# A minibinder on the helical surface of Cmr5

The binder covers a mostly helical surface of Cmr5, a type III-B CRISPR protein from Alicyclobacillus. Leucines, a valine and aromatic rings form a hydrophobic patch there, accompanied by histidines and positively charged side chains. The binder has 64 residues and four helices.

Target sequence: MQPRAVQWLQRAKNLVREAADTRVRSEYASLARGLPALLHQSGLFQTIAYLESRSRRASNNPTAHGLVLAHLASLLSPFTGMKELKTDELTQMKLHEYLVVSRLSLEAASWLKRMVEIQFGDEEEPHA

Starting binder: MSEEETAERIRDFFDRLERGEPIDDEEAEEIVREALESTDEDLRADLKRYSPGNLRELRRLFLR

Predicted starting complex, target first:
């Protein structure tokens, strides 16, 4: 049995690789790199609300916001028991469940950001 | 209850939460309400480790 961090690393790696094959990869990378900061600034509920509102499709193509939301939901699903992460479902959580999911979302977001940095290189960030 | 006893309860709650121990719903609401109303920044910091951002939203969503 693998520690949680190793399992999340492998899952985040695969999810980001999936995003790399989409037409929205550059916008996905930008969102993922900023996701931990957004969670720190706005908290889980507002962050999910933002992603949810921007995830709607005008066509059959996925949006970057929808992909980021789906990937975050996938990483959190062993703890939430949910396929999707929606504001309606966040408001139905018990308080202690929300606190745990909120903390875990910061870790999940950090793994997505890290995998984007590794797989996409430094597209958005200049070298020091 | 003294300020020190309240702080101990809050820290113990977050320790139990971190370990994944069963949590009583009413206890969670009491603890979070106490942490939000405390003037002790260390107690609010414990809460912010779990729910960063605007803590007023946490109150709106789960507390009355």
């Amino acid at each position: 049995m693998q520690p949680r961090a190793v399992q999340w690393l492998q899952r985040a790696k695969n999810l980001v690789r999936e995003a790399a094959d989409t037409r929205v990869r550059s916008e996905y990378a930008s969102l993922a790199r900023g996701l931990p900061a957004l969670l720190h600034q706005s908290g889980l509920f507002q962050t999910i609300a933002y992603l949810e509102s921007r995830s709607r499709r005008a066509s059959n193509n996925p949006t970057a916001h929808g992909l980021v939301l789906a990937h975050l939901a996938s990483l959190l699903s062993p703890f939430t028991g949910m396929k999707e992460l929606k504001t309606d479902e966040l408001t139905q959580m018990k308080l202690h469940e929300y606190l745990v999911v909120s903390r875990l979302s910061l870790e999940a977001a950090s793994w997505l950001k890290r995998m984007v940095e590794i797989q996409f290189g430094d597209e958005e960030e200049p070298h020091a | 209850m003294s300020e020190e006893e309240t702080a101990e309860r809050i820290r113990d709650f977050f320790d139990r939460l971190e370990r994944g121990e069963p949590i009583d719903d009413e206890e969670a609401e009491e603890i979070v309400r106490e942490a939000l109303e405390s003037t002790d920044e260390d107690l609010r910091a414990d809460l912010k480790r779990y729910s960063p951002g605007n803590l007023r939203e946490l109150r709106r969503l789960f507390l009355r």

Every structure here, and every gain, loss or tie in binding, is computed rather than measured. Each step makes one change to the binder and is compared with the baseline, the best design up to that point.

## Around the target's Leu95, Leu99 and Phe45

Here Phe13Val sharply lowers predicted binding. In helix 1, the binder's Phe13 rests against the target's Leu99. With valine, the model finds no reliable arrangement for the complex. A short, branched side chain plausibly cannot fill the space that the ring occupies.

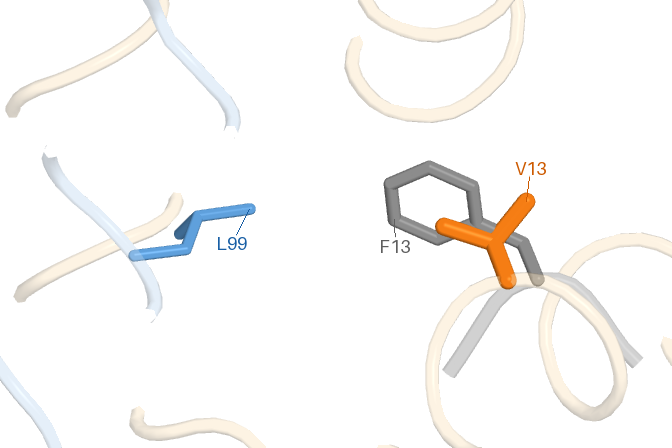
Phe13Val is laid onto the baseline pose near Leu99, with the old side chain gray, the new one orange and the target's residues blue. Here and below, any dashes link polar atoms that lie close in one sampled model; the description keeps to bonds found in a majority of the models.

The Arg49Phe variant binds the target worse, probably. Arg49, in helix 3, sits near the target's Arg103, positive charge beside positive charge. Phenylalanine removes that pairing and packs against the target's Arg103 and Leu106, while the binder's Glu18 gains packing with Arg103. However, the binder's Pro52 and Gly53 lose their hold on the target's His40, including a backbone hydrogen bond. That loss may outweigh the local gain.

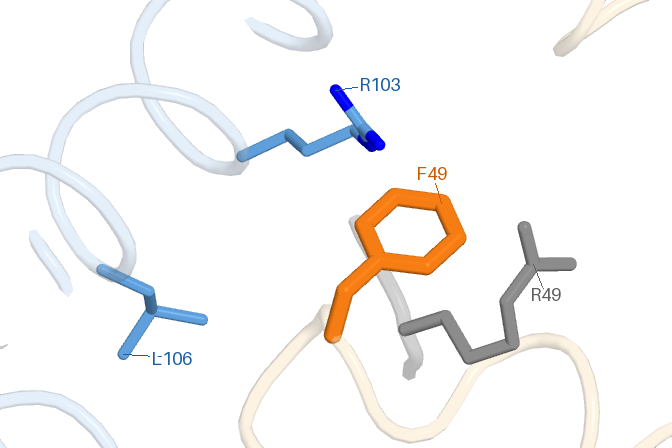
Arg49Phe is shown with the target's Arg103 and Leu106.

After Phe62Thr, the binder likely binds far more loosely. Phe62, in helix 4, lies against the target's Leu95 and Tyr98, and the threonine variant has no dependable pose. Small and partly polar, threonine is presumably a poor cover for these broad hydrophobic side chains.

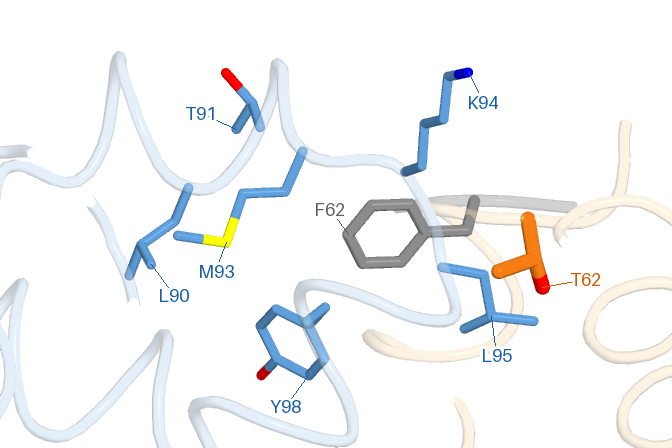
Phe62Thr is shown among target residues including Lys94, Leu95 and Tyr98.

The model suggests that Leu61Phe leaves affinity for the target lower than before. Leu61, also in helix 4, meets the target's Phe45. Phenylalanine keeps that contact and reaches the target's Thr91 too, so the contacts do not explain the decline. The starting design remains the baseline.

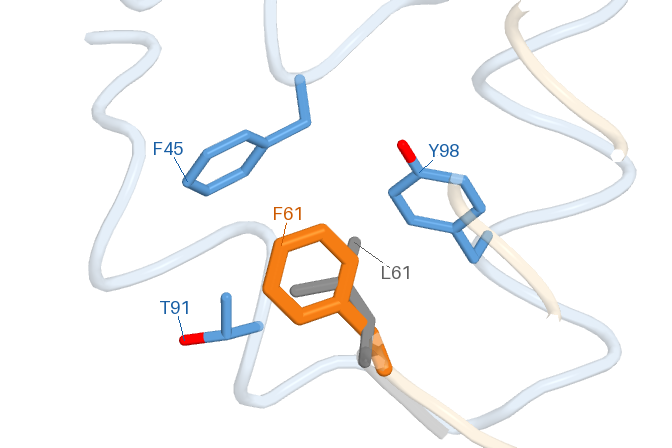
Leu61Phe is shown with the target's Phe45, Thr91 and Tyr98.

## Helix 3, helix 4 and the loop between them

In the Ser51Ala variant, predicted recognition of the target is improved over the baseline, and the change is carried forward. The binder's Ser51, in the loop after helix 3, only grazes the target's Tyr98, Leu99 and Ser102; alanine grazes just Leu99 and Ser102. With no new contact to credit, one possibility is that a small nonpolar group suits this spot better than a hydroxyl, which is costly to remove from water.

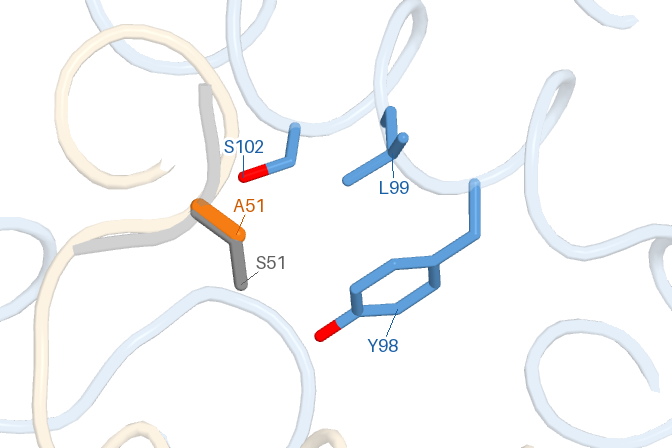
Ser51Ala is shown with the target's Tyr98, Leu99 and Ser102.

Predicted binding with Leu47Tyr worsens greatly. Leu47, in helix 3, makes only glancing contact with the target's Leu99, yet with tyrosine the complex cannot be placed with confidence. The leucine may matter mainly for the binder's own packing, which a large ring could disturb.

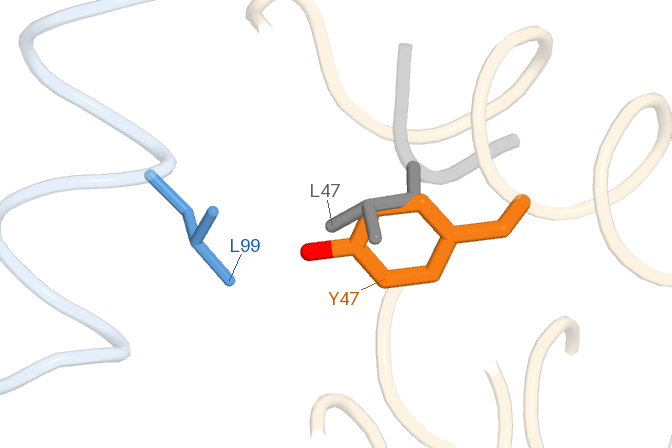
Leu47Tyr is laid onto the baseline pose near the target's Leu99.

Here Tyr50Trp raises predicted binding and joins the baseline. Tyr50, in helix 3, packs against the target's Leu99 and Arg103, and its backbone hydrogen-bonds to both Ser102 and Arg103. Tryptophan keeps the packing and the Ser102 bond and extends to the target's Val100, although the backbone bond to Arg103 is not seen in this model. The wider ring probably helps by covering more of the hydrophobic patch.

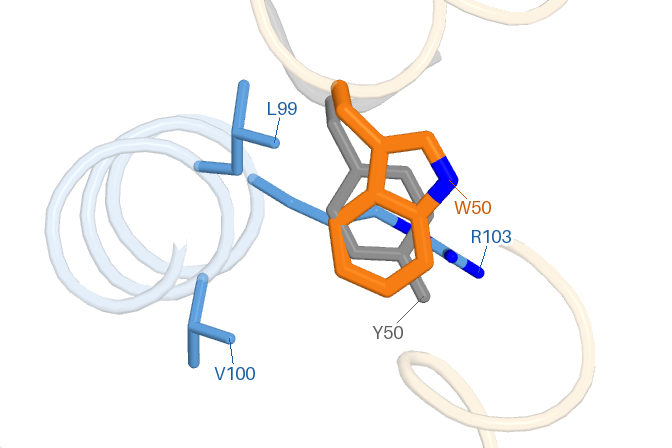
Tyr50Trp is shown with the target's Leu99, Val100 and Arg103.

The Leu61Tyr variant probably binds the target worse. Like phenylalanine before it, tyrosine retains leucine's contact with the target's Phe45 and adds one with Thr91. Both rings fall short, which suggests that leucine's shape or flexibility fits better, though the contacts do not show why.

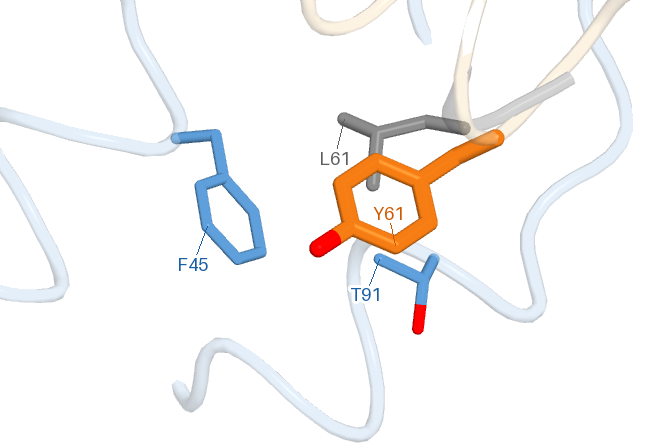
Leu61Tyr is shown with the target's Phe45 and Thr91.

After Arg49Ala, the binder likely binds as before, and the baseline keeps its arginine. In the current pose Arg49 only brushes the target's Arg103 and Leu106, as does alanine. Removing the charge brings no evident benefit, so the neighboring positive charges seem to cost little.

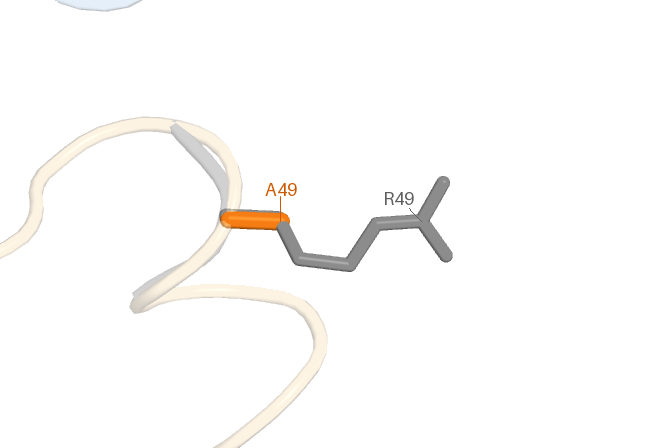
Arg49Ala is shown with no target residue near enough to draw.

The model suggests that Leu47Phe leaves affinity far lower than before. Leucine's light touch on the target's Leu99 gives way to no stable target contact. Elsewhere, the binder's Asp25 loses its salt bridge to the target's Lys94, and Trp50 loses its contact with Val100 and its bond to Ser102. Since phenylalanine and tyrosine both fare badly, ring bulk is a likelier cause than tyrosine's hydroxyl.

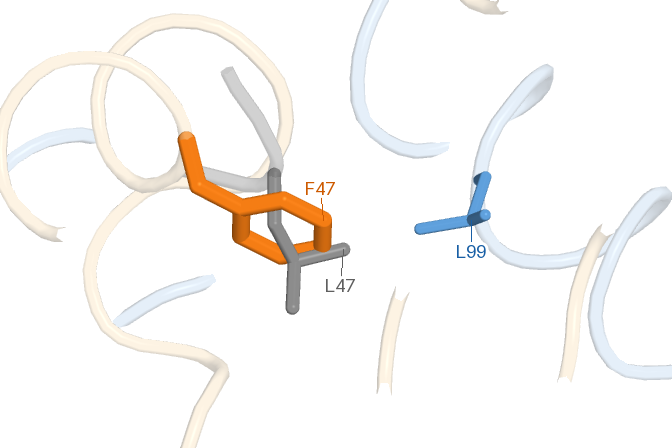
Leu47Phe is shown with the target's Leu99.

In the Ala51His variant, computed recognition of the target is poorer than in the baseline. Where alanine skims the target's Leu99 and Ser102, histidine presses against Tyr98, and the binder's Leu58 gains contact with Leu99. These additions do not account for the drop, but a larger, polar ring may sit awkwardly in this loop.

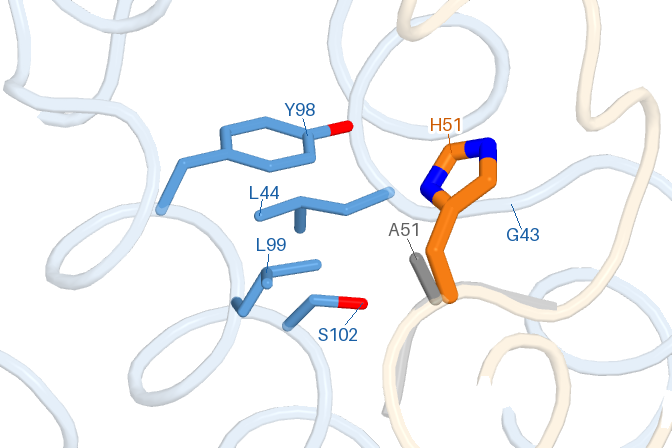
Ala51His is shown among target residues including Tyr98, Leu99 and Ser102.

## Helix 2 and the Tyr98 side of the patch

Predicted binding with Val32Phe worsens steeply. Val32, in helix 2, packs against the target's Leu95. Phenylalanine reaches both Leu95 and Leu99, but the binder's Glu57 comes away from the target's Phe45 and Gln46. The ring may act as a wedge, gaining contact nearby while lifting another part of the binder.

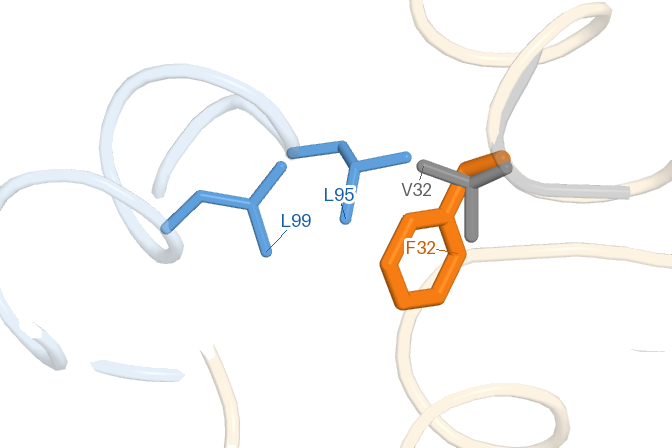
Val32Phe is shown with the target's Leu95 and Leu99.

Here Asp25Pro greatly lowers predicted binding. Asp25, in helix 2, packs against the target's Lys94, forms a salt bridge with it and hydrogen-bonds to His96. Proline offers only packing against His96, and the binder shifts. Its Ala28, Asn54 and Leu58 gain contacts with the target's His96, Leu44 and Leu99, respectively, while Trp50 lets go of Val100 and Ser102, and Pro52 of Leu106. Either the missing charge or proline's constraint on the backbone could be responsible.

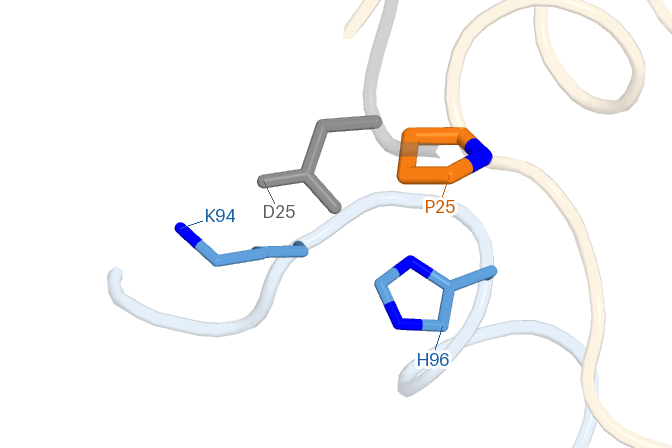
Asp25Pro is shown with the target's Lys94 and His96.

The Val32Tyr variant binds the target much worse, probably. Valine's fit against the target's Leu95 is replaced by a complex with no trustworthy pose. Together with the phenylalanine result, this suggests too little room for a ring.

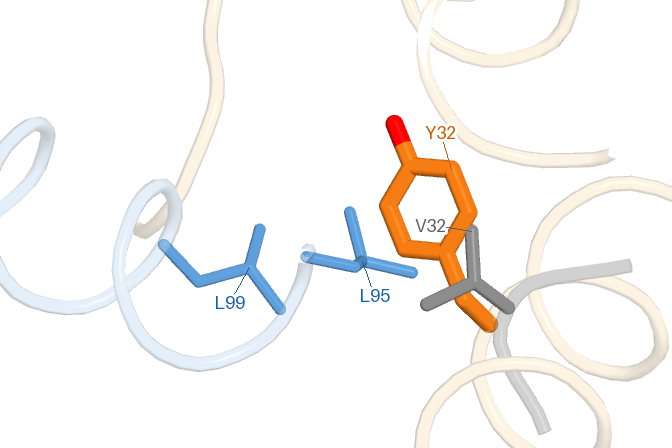
Val32Tyr is laid onto the baseline pose near the target's Leu95 and Leu99.

After Ala51Phe, the binder likely binds far more loosely. Phenylalanine packs firmly against the target's Leu99 and Ser102, which alanine only skims. Next door, however, the binder's Trp50 loses its packing on Leu99 and Val100 and its hydrogen bond to Ser102. The new ring appears to crowd out a more valuable neighbor.

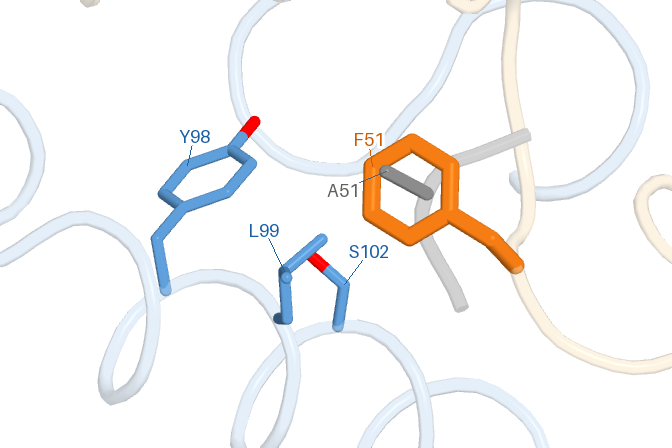
Ala51Phe is shown with the target's Tyr98, Leu99 and Ser102.

The model suggests that Leu55Asp leaves affinity higher than before, and it enters the baseline. At this helix 4 position, neither leucine nor aspartate has a lasting contact with the target. The adjacent binder residue, Asn54, now packs against the target's Gly43 and hydrogen-bonds to Tyr98 and the backbone of Leu44, while Asp25 loses its bond to His96. The benefit seems indirect: aspartate often stabilizes the beginning of a helix, and may thereby position Asn54.

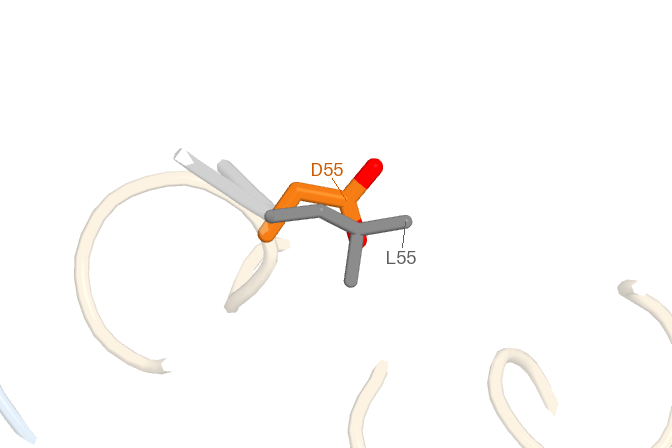
Leu55Asp is shown with no target residue close enough to draw.

In the Val32Asn variant, predicted recognition of the target is far poorer than in the baseline. Valine sits against the target's Leu95, whereas asparagine yields no convincing pose. The two are similar in size, so this position seems to need hydrophobic character as well as compactness.

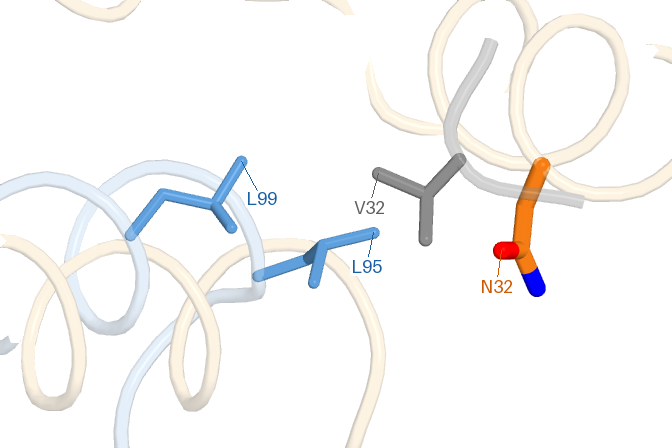
Val32Asn is laid onto the baseline pose near the target's Leu95 and Leu99.

## What this surface wants

The best design carries Tyr50Trp, Ser51Ala and Leu55Asp. It is predicted to bind far better than the start, and its interface is modelled with confidence.

Final binder: MSEEETAERIRDFFDRLERGEPIDDEEAEEIVREALESTDEDLRADLKRWAPGNDRELRRLFLR

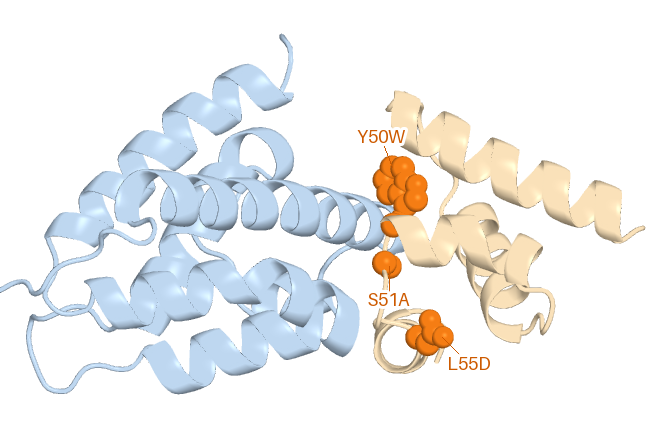
The final complex has the target in pale blue and the binder in pale orange, with the side chains changed from the start as orange spheres.

The predictions favor close hydrophobic cover of the target's Leu95, Tyr98, Leu99 and Val100. On the binder, that means large rings at 13, 50 and 62, with tryptophan preferred to tyrosine at 50, and a compact nonpolar residue such as valine at 32. Leucine is favored at 61, against the target's Phe45. The binder's Leu17 and Leu58 also cover the patch, though neither is varied.

Around the patch, the favored design makes polar contacts. The binder's Asp25 pairs with the target's Lys94, Glu18 with Arg103, and Glu57 with Gln46, while Asn54 bonds to Leu44 and Tyr98. Of these binder residues, only Asp25 is tested, and only against proline. Nearby, the predictions favor alanine at 51 and aspartate at 55, and accept either arginine or alanine at 49.

They disfavor aromatic rings at binder positions 32, 47, 49, 51 and 61, smaller residues at 13 and 62, a polar residue at 32 and proline at 25. On this surface, a bigger side chain often adds a contact yet lowers predicted binding, so judge each change by what happens across the whole interface.